# Substitutions in an antibody Fv against a YcgL domain protein

A helical glutamate, touched by both antibody chains, sat within the modelled binding site on the target, the YcgL domain-containing protein PputGB1_4120 from Pseudomonas putida.

Target sequence: MKRICSIYKSPRKNEMYLYVLKADGLERVPEGLLPFFGTPMHAFDLVLSPERKLAREDITKVLENLDNQGYHLQMPPAEDEYIEHLPEELLRRNDPV

Starting Fv: VH: QVQLVQSGAEVKKPGASVKVSCKAFGYTFTDNYIHWVRQAPGQGLEWVGWISPKSGNTNYAQKFQGRVTMTRDTSISTAYMELSRLRSDDTAVYYCARLASGSGSGNGLDYWGQGTMVTVSS VL: DIQMTQSPSSVSASVGDRVTIACRASQSILMAVNWYQQRPGKAPQLLIYAADKLQSGVPSRFSGSGSGTDFTLTINSLQPEDFATYYCQQYFFYPYTFGGGTKLEIK

In silico complex, binder last:
């Protein structure tokens, strides 16, 4: 099943993203998470399906989190995980919503 | 003054359903999420979930998924929690509580109902 | 699920004493901790939110501290009305979870 997702950037931590279902917006993000994340900045929308491959995230886990709790938090890579997992690569490969 | 008033105690048999009401007074009902928290006799507190009275959207703790339904009627400023397929370990006091409004750093559950005792016994 | 381990499970103290209650999260929750007081037969009441912020109307003898995984509620100059059970709660990850409670008995 396909899901229309909105992806938000953190103003506080580079390469940290929130995935939410577009229909819900940020409504289902835990109250304690938002102060950590900062004011979310919308980056783009993305259609997700079980067949979709993501650069740094497990699509199955992302879809489970979206279904069960309404958000998925993508943490920045560790310092030594530099190379080819940048959000810009994801942006260049995304289907339009 | 802000007040949450819950429906009265219930005695149920295993397998039945219960629906607890929570009527809000003293504020604009749609401004604040309503959380439900339960407490078994002599035990601690357990989060069940929340409802947004504005949108009707909900989040449930996974252990209640499929058995709990939270609804609201904004015309009478009332939230509801229904728990189905009751079993003896659902015996508890069920509280509704208001999430305090805040500018991005929630203020916790600032007003609580008086609690509703639900007893499940054969 | 995030476990909130609360200690001690009970404490007995005299009026005027200083009491410290600890709460440890099974993983970092930054400062997303609330503290509640529950008097016998009553609903819980919010004392502290965001780990260290005092709720309006709560006496200044209550304070909270900590971040990450280790959190503390402190009651300075204990009063007779402080006889209650105290709960920490995390609100960083779903499901929200409470500590097991600390029963404070005043002698």
């Amino acid at each position: 099943m396909k899901r229309i997702c909105s992806i938000y950037k953190s103003p506080r931590k580079n390469e940290m993203y929130l995935y939410v279902l577009k229909a819900d917006g940020l409504e289902r993000v835990p109250e304690g998470l938002l102060p950590f994340f900062g004011t979310p900045m919308h980056a783009f929308d993305l259609v997700l399906s079980p067949e979709r491959k993501l650069a740094r995230e497990d699509i199955t886990k992302v879809l489970e989190n979206l279904d069960n709790q309404g958000y998925h938090l993508q943490m920045p890579p560790a310092e030594d995980e530099y190379i080819e997992h940048l959000p810009e690569e994801l942006l260049r490969r995304n289907d339009p919503v | 003054q802000v007040q949450l008033v819950q429906s009265g105690a219930e005695v149920k048999k295993p397998g039945a359903s219960v629906k607890v009401s929570c009527k809000a007074f003293g504020y604009t009902f749609t401004d604040n999420y309503i959380h439900w928290v339960r407490q078994a006799p002599g035990q601690g507190l357990e989060w069940v979930g929340w409802i947004s009275p504005k949108s009707g959207n909900t989040n449930y703790a996974q252990k209640f998924q499929g058995r709990v339904t939270m609804t609201r009627d904004t015309s009478i400023s009332t939230a509801y929690m229904e728990l189905s397929r009751l079993r003896s370990d659902d015996t508890a006091v069920y509280y509704c509580a208001r999430l305090a409004s805040g500018s991005g750093s929630g203020n916790g559950l600032d007003y609580w109902g008086q609690g509703t005792m639900v007893t499940v016994s054969s | 699920d995030i476990q909130m381990t609360q200690s001690p499970s009970s404490v007995s103290a005299s009026v005027g004493d200083r009491v410290t209650i600890a709460c440890r999260a099974s993983q970092s929750i930054l400062m997303a901790v609330n503290w509640y007081q529950q008097r016998p037969g009553k609903a819980p009441q919010l004392l502290i939110y965001a780990a260290d912020k005092l709720q309006s109307g709560v006496p200044s003898r209550f304070s909270g501290s900590g971040s990450g995984t280790d959190f503390t509620l402190t009651i300075n100059s204990l009063q007779p009305e402080d006889f209650a059970t105290y709960y920490c709660q995390q609100y960083f990850f779903y499901p929200y979870t409470f500590g097991g409670g600390t029963k404070l008995e005043i002698k």

All structures here were computed, so every effect on binding is a prediction rather than a measurement. Binder residues are marked HC (heavy chain) or LC (light chain) and numbered sequentially along each chain, not by an antibody scheme. Each variant was built from and compared with the template, meaning the best design so far, which at first was the starting Fv.

## LC F92N

LC F92N scored far below the template. In CDR-L3, LC Phe92 had rested against target Gly32, Leu33 and Phe36, a nonpolar helical surface. With asparagine, the Fv could not be placed reliably on the target. A small polar amide was probably a poor replacement for the ring covering that patch.

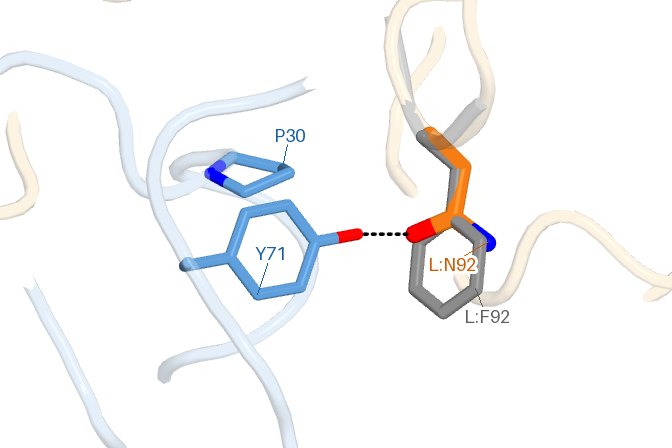
LC F92N in overlaid poses, with the old side chain gray, the new one orange, and target Pro30 and Tyr71 blue. Dashes in these pictures mark polar contacts in a single prediction; the text goes by what most predictions agree on, which may be fewer bonds.

## HC N59Y

HC N59Y scored about level with the template and was not kept. HC Asn59, in CDR-H2, had packed against target Arg28 and hydrogen-bonded to it and to the target Gln69 backbone. Tyrosine lay against both residues without those bonds. HC Asn57 picked up a bond to Arg28, while LC packing on target Phe36 and Tyr71 loosened, so gains and losses may have cancelled.

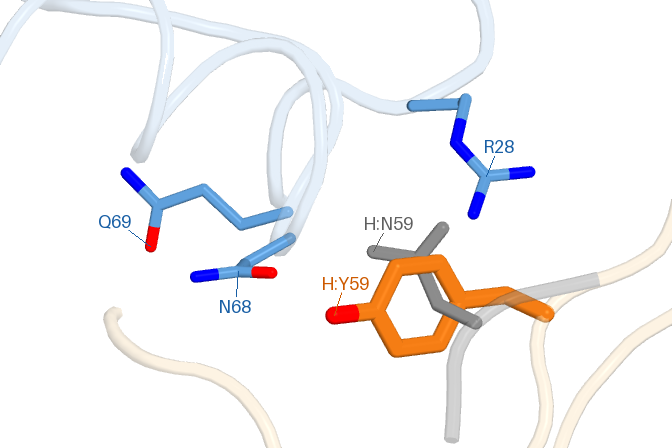
HC N59Y beside target Arg28, Asn68 and Gln69.

## LC Y91S

Predicted binding was essentially unchanged by LC Y91S, and the template stayed. LC Tyr91, in CDR-L3, had touched target Glu31 and Gly32 and made a backbone-to-backbone hydrogen bond with Gly32. Serine kept that bond and the Glu31 contact, and added its own bond to the Gly32 backbone. Nearby binder residues gained bonds to Glu31, while CDR-H2 lost contacts with target Asp24 and Arg28. The ring appeared dispensable.

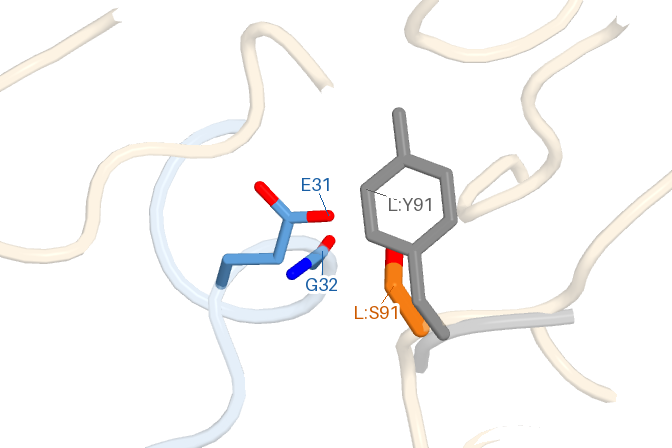
LC Y91S with target Glu31 and Gly32.

## HC S55E

HC S55E was a far poorer predicted binder. The hydroxyl of HC Ser55, in CDR-H2, had hydrogen-bonded to target Glu27, and the variant gave no trustworthy model of the complex. Glutamate likely replaced a compact hydrogen-bond donor with a charge that repelled Glu27.

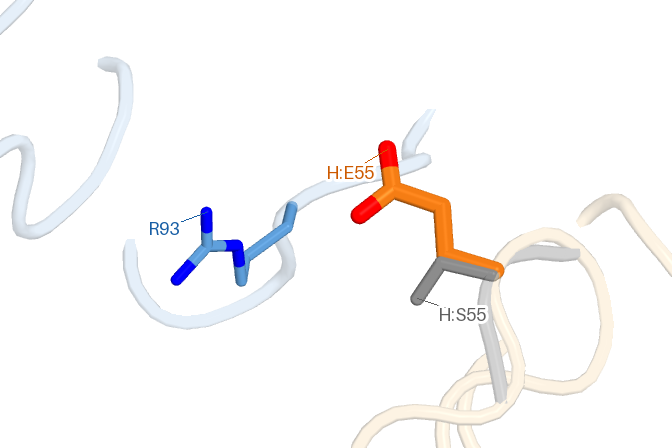
Overlaid poses for HC S55E, with target Arg93.

## LC Y91D

LC Y91D scored on a par with the template and was set aside. Aspartate gave up the tyrosine's packing on target Glu31 and Gly32 but preserved the backbone bond to Gly32. Contacts elsewhere were traded: LC Ser28 reached target His85 and Pro87, while HC Asn59 let go of target Arg28. That even an acid was tolerated near Glu31 suggested this position worked mainly through its backbone.

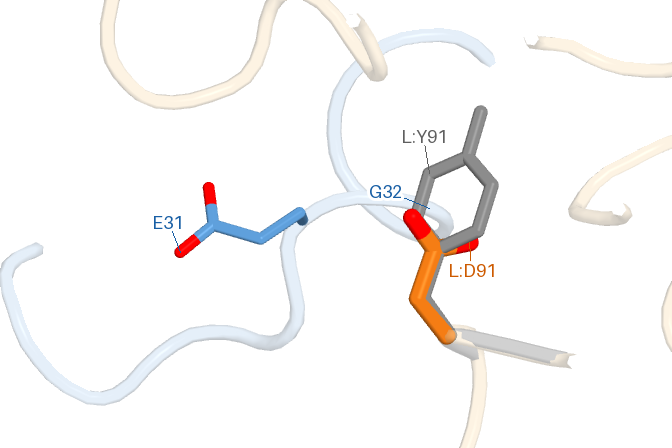
LC Y91D near target Glu31 and Gly32, with the old binder superimposed.

## LC A32Q

With LC A32Q, the Fv scored far below the template. LC Ala32, in CDR-L1, had sat against target Gly32, where the absence of a side chain allows a close approach to the helix. No dependable pose emerged with glutamine, plausibly because a space suited to a methyl group could not hold it.

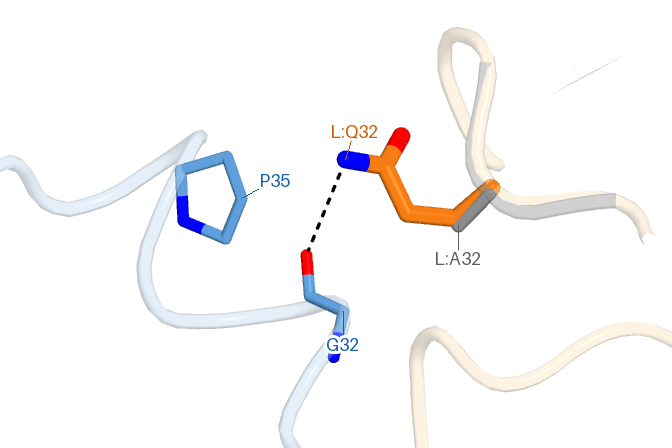
Overlaid poses for LC A32Q, with target Gly32 and Pro35.

## HC N59D

HC N59D made a poorer predicted binder. The asparagine's contacts with target Arg28 and Gln69 disappeared, and aspartate found no lasting partner despite the arginine's opposite charge. The pose shifted, parting HC Leu99 from target Glu31 and LC Tyr96 from target Pro30. Aspartate may have suffered because it offered neither the donor group of asparagine nor the packing surface of tyrosine.

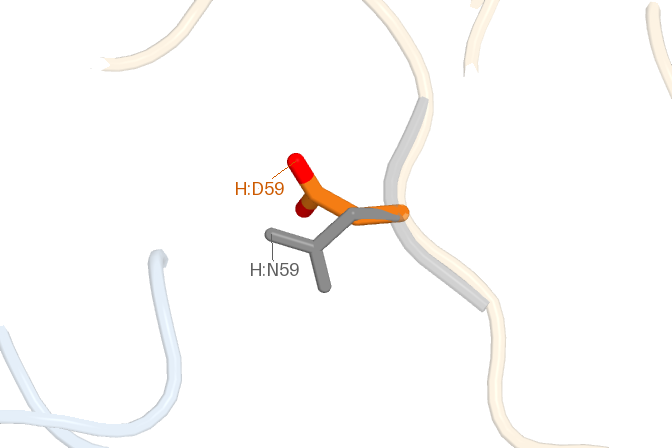
The old and new side chains of HC N59D in overlaid poses.

## LC Y94E

LC Y94E fell far below the template in predicted binding. LC Tyr94, in CDR-L3, had packed against target Pro30 and Tyr71 and hydrogen-bonded to the target Arg28 backbone. The variant's placement was uncertain. Glutamate presumably could not supply the flat surface that suits proline and tyrosine rings.

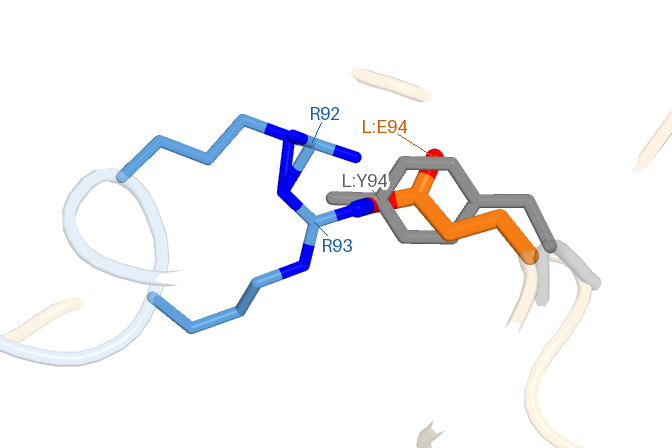
Overlaid poses for LC Y94E, with target Arg92 and Arg93.

## LC Y96V

The LC Y96V variant was a much poorer predicted binder. LC Tyr96, also in CDR-L3, had leaned on target Pro30 and bonded to the target Glu31 backbone. Valine left the complex without a well-defined arrangement. It is hydrophobic but short and has no hydroxyl, which suggested that reach, hydrogen bonding or both mattered here.

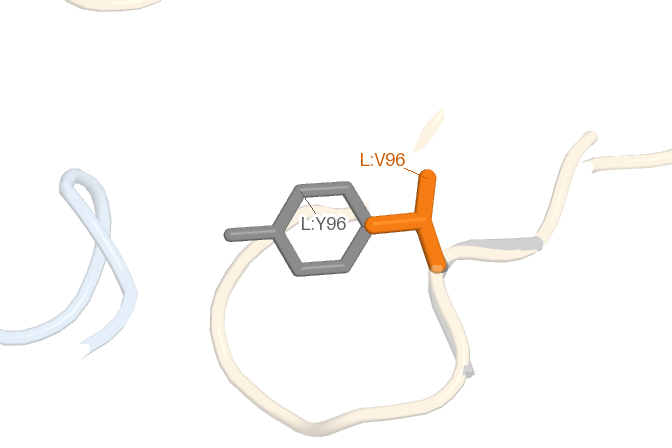
The old and new side chains of LC Y96V in overlaid poses.

## LC F92E

LC F92E scored far below the template. The phenylalanine's packing on target Gly32, Leu33 and Phe36 gave way to no credible docking. Since neutral asparagine had fared similarly, loss of the nonpolar ring was a likelier common cause than charge.

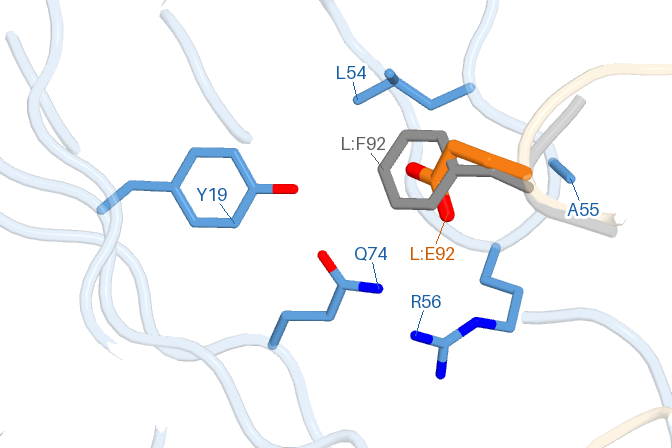
Overlaid poses for LC F92E, with target Tyr19, Leu54, Ala55, Arg56 and Gln74.

## HC N57R

HC N57R was probably a poorer predicted binder and was not adopted. HC Asn57, in CDR-H2, had hydrogen-bonded to target Asp24 and Glu27. Arginine formed salt bridges with both and also touched target Arg28, while LC Phe92 lost contact with target Gly32. These mostly attractive contacts did not explain the result, though confining a long, charged side chain beside Arg28 may have carried a cost.

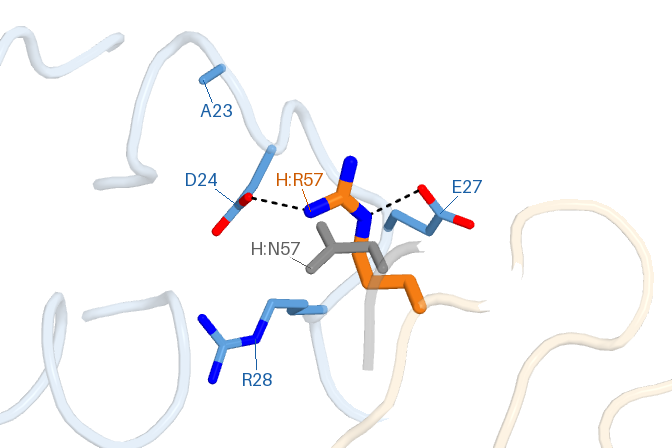
HC N57R among target Ala23, Asp24, Glu27 and Arg28.

## LC Y94W

LC Y94W scored below the template. Tryptophan reproduced the tyrosine's contacts with target Pro30, Tyr71 and the Arg28 backbone. However, HC Asn59 separated from target Arg28 and LC Ala32 from target Gly32, even as CDR-H3 gained bonds to target Glu31 and Asp95. The larger ring seemed to fill the local role better than glutamate had, while disturbing the surrounding fit.

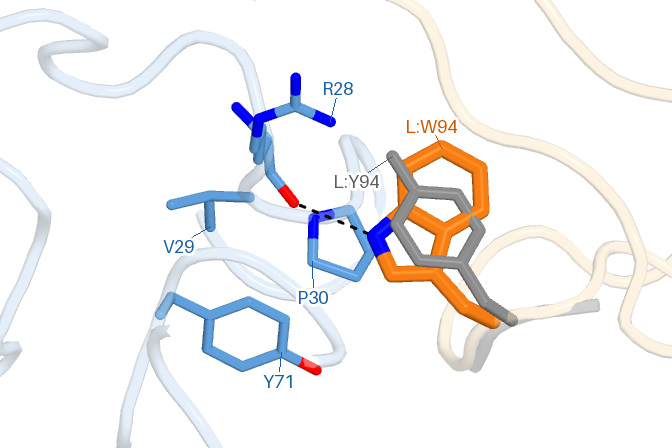
Overlaid poses for LC Y94W, with target Arg28, Val29, Pro30 and Tyr71.

## HC W50E

HC W50E gave a far poorer predicted binder. HC Trp50, in CDR-H2, had provided a broad platform for target Glu27 and Arg28, and without it no bound pose could be assigned with confidence. Losing that surface and bringing an acid close to Glu27 could both have contributed.

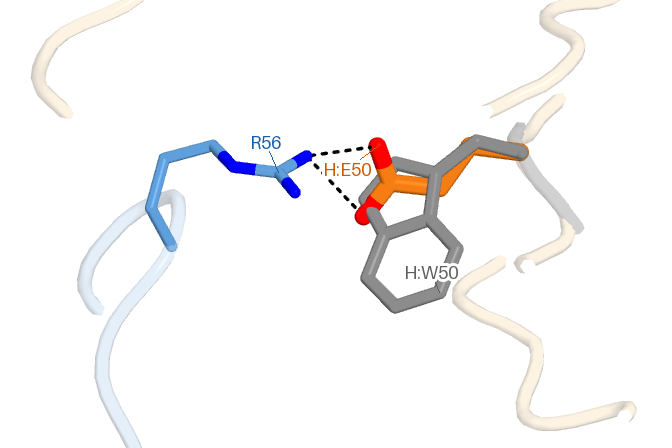
Overlaid poses for HC W50E, with target Arg56.

## HC S105A

HC S105A scored about the same as the template, which was retained. HC Ser105, in CDR-H3, had only grazed target Pro35, and alanine did likewise. The hydroxyl apparently contributed little at this edge of the interface.

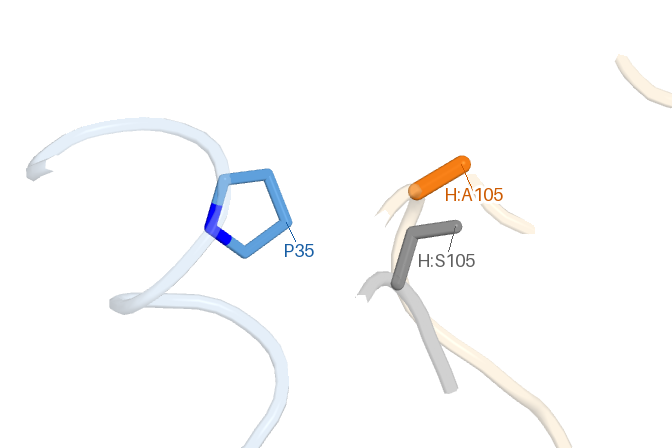
HC S105A next to target Pro35.

## HC G104L

HC G104L was a comparable predicted binder and was not carried forward. HC Gly104, in CDR-H3, had brushed target Pro35, and leucine made only glancing contact with Pro35 and target Thr39. New contacts elsewhere, with target Glu31 and Val97, brought no evident benefit. The added bulk probably remained too exposed to matter.

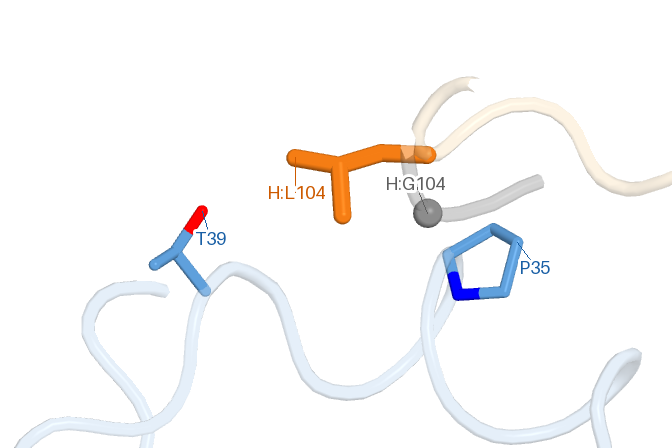
Overlaid poses for HC G104L, with target Pro35 and Thr39.

## HC Y33K

HC Y33K scored far above the template and replaced it. HC Tyr33, in CDR-H1, had hydrogen-bonded to the target Glu27 backbone. Lysine kept that bond and added a salt bridge to target Glu31. The pose shifted, bringing HC Asn107 against Glu31 and LC Phe93 against target Leu33. The gain likely came from giving Glu31 a countercharge while still satisfying the Glu27 backbone.

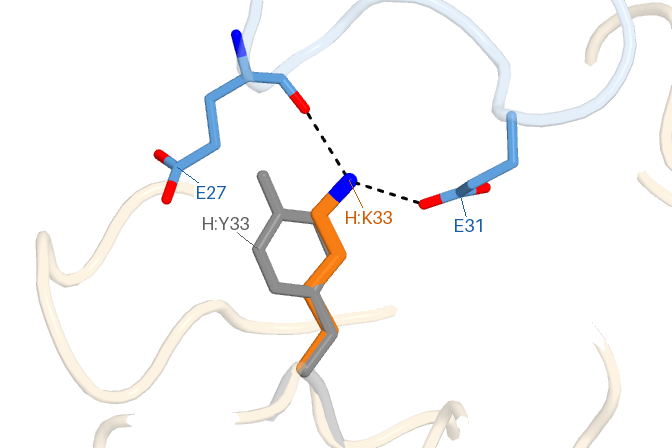
Overlaid poses for HC Y33K, with target Glu27 and Glu31.

## LC L30F

Added to the HC Y33K template, LC L30F was a better predicted binder and became the template in turn. LC Leu30, in CDR-L1, had packed against target Phe36, and phenylalanine kept the same partner. The pose moved again, and the recent HC Asn107 and LC Phe93 contacts were lost. Ring-against-ring packing may have suited Phe36 better, though no new contact accounted for the gain.

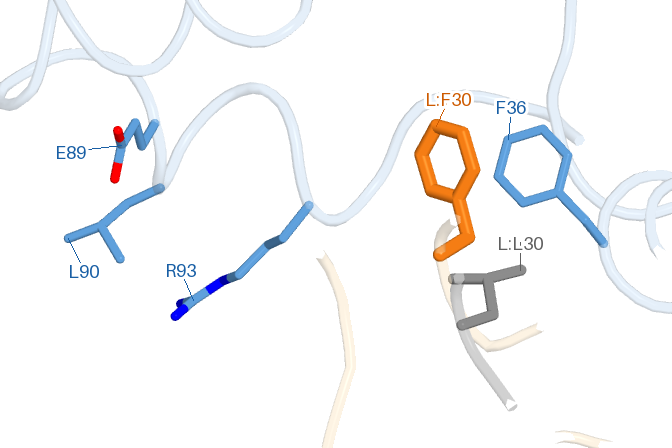
LC L30F with target Phe36, Glu89, Leu90 and Arg93.

## LC Y91N

LC Y91N scored slightly above the HC Y33K + LC L30F template and was kept. Asparagine shed the tyrosine's packing on target Glu31 and Gly32 but, like serine and aspartate, retained the backbone bond to Gly32. HC His35 gained a hydrogen bond to Glu31, while HC Asn59 lost its bond to target Arg28. A smaller residue may have eased polar access to Glu31. Serine and aspartate had been tried on an earlier template, so asparagine was not shown to be superior to them.

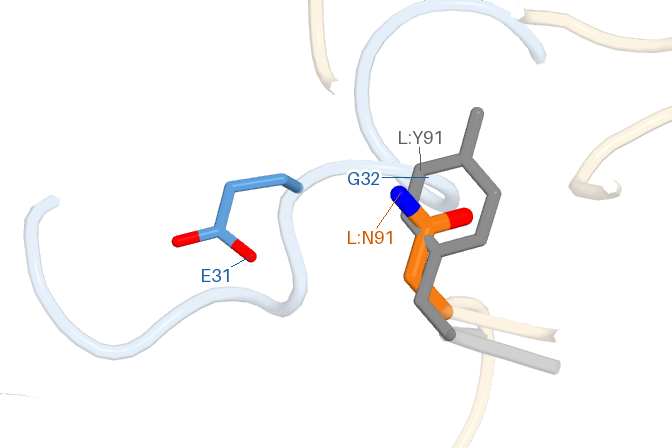
LC Y91N beside target Glu31 and Gly32.

## HC Y33K + LC L30F + LC Y91N

The best design overall combined HC Y33K + LC L30F + LC Y91N. It was a far better predicted binder than the starting Fv, and its interface was modelled with confidence.

Final Fv: VH: QVQLVQSGAEVKKPGASVKVSCKAFGYTFTDNKIHWVRQAPGQGLEWVGWISPKSGNTNYAQKFQGRVTMTRDTSISTAYMELSRLRSDDTAVYYCARLASGSGSGNGLDYWGQGTMVTVSS VL: DIQMTQSPSSVSASVGDRVTIACRASQSIFMAVNWYQQRPGKAPQLLIYAADKLQSGVPSRFSGSGSGTDFTLTINSLQPEDFATYYCQQNFFYPYTFGGGTKLEIK

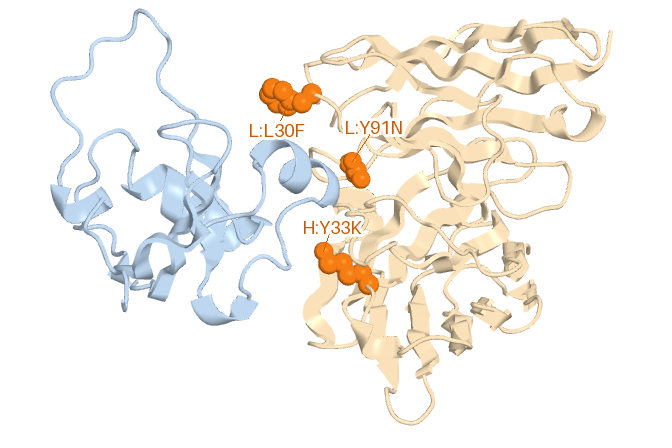
The whole final complex, with the target pale blue, the binder pale orange, and the HC Y33K + LC L30F + LC Y91N side chains as orange spheres.

## What the predictions favored

On the acidic part of the site, the predictions favored a precisely placed positive charge: HC Lys33, linking the target Glu27 backbone to target Glu31. Around target Asp24, Glu27 and Arg28, they preferred the compact neutral donors HC Ser55 and HC Asn57 beside the broad ring of HC Trp50. Positive charge was no general remedy, since arginine at HC 57 probably scored lower despite its salt bridges.

On the nonpolar part, they favored aromatic rings, with LC Phe30 on target Phe36, LC Phe92 on target Leu33 and Phe36, and LC Tyr94 and LC Tyr96 packing around target Pro30 while bonding to the nearby backbone. Target Gly32 was best met by the small LC Ala32 and by the backbone of LC 91, where a small polar side chain sufficed. HC 104 and HC 105 were indifferent to the substitutions tried.

The changes to avoid, by these predictions, were acids at HC 50, 55 and 59, polar replacements for LC Phe92, glutamate or the larger tryptophan at LC 94, a short side chain at LC 96, and added bulk at LC 32.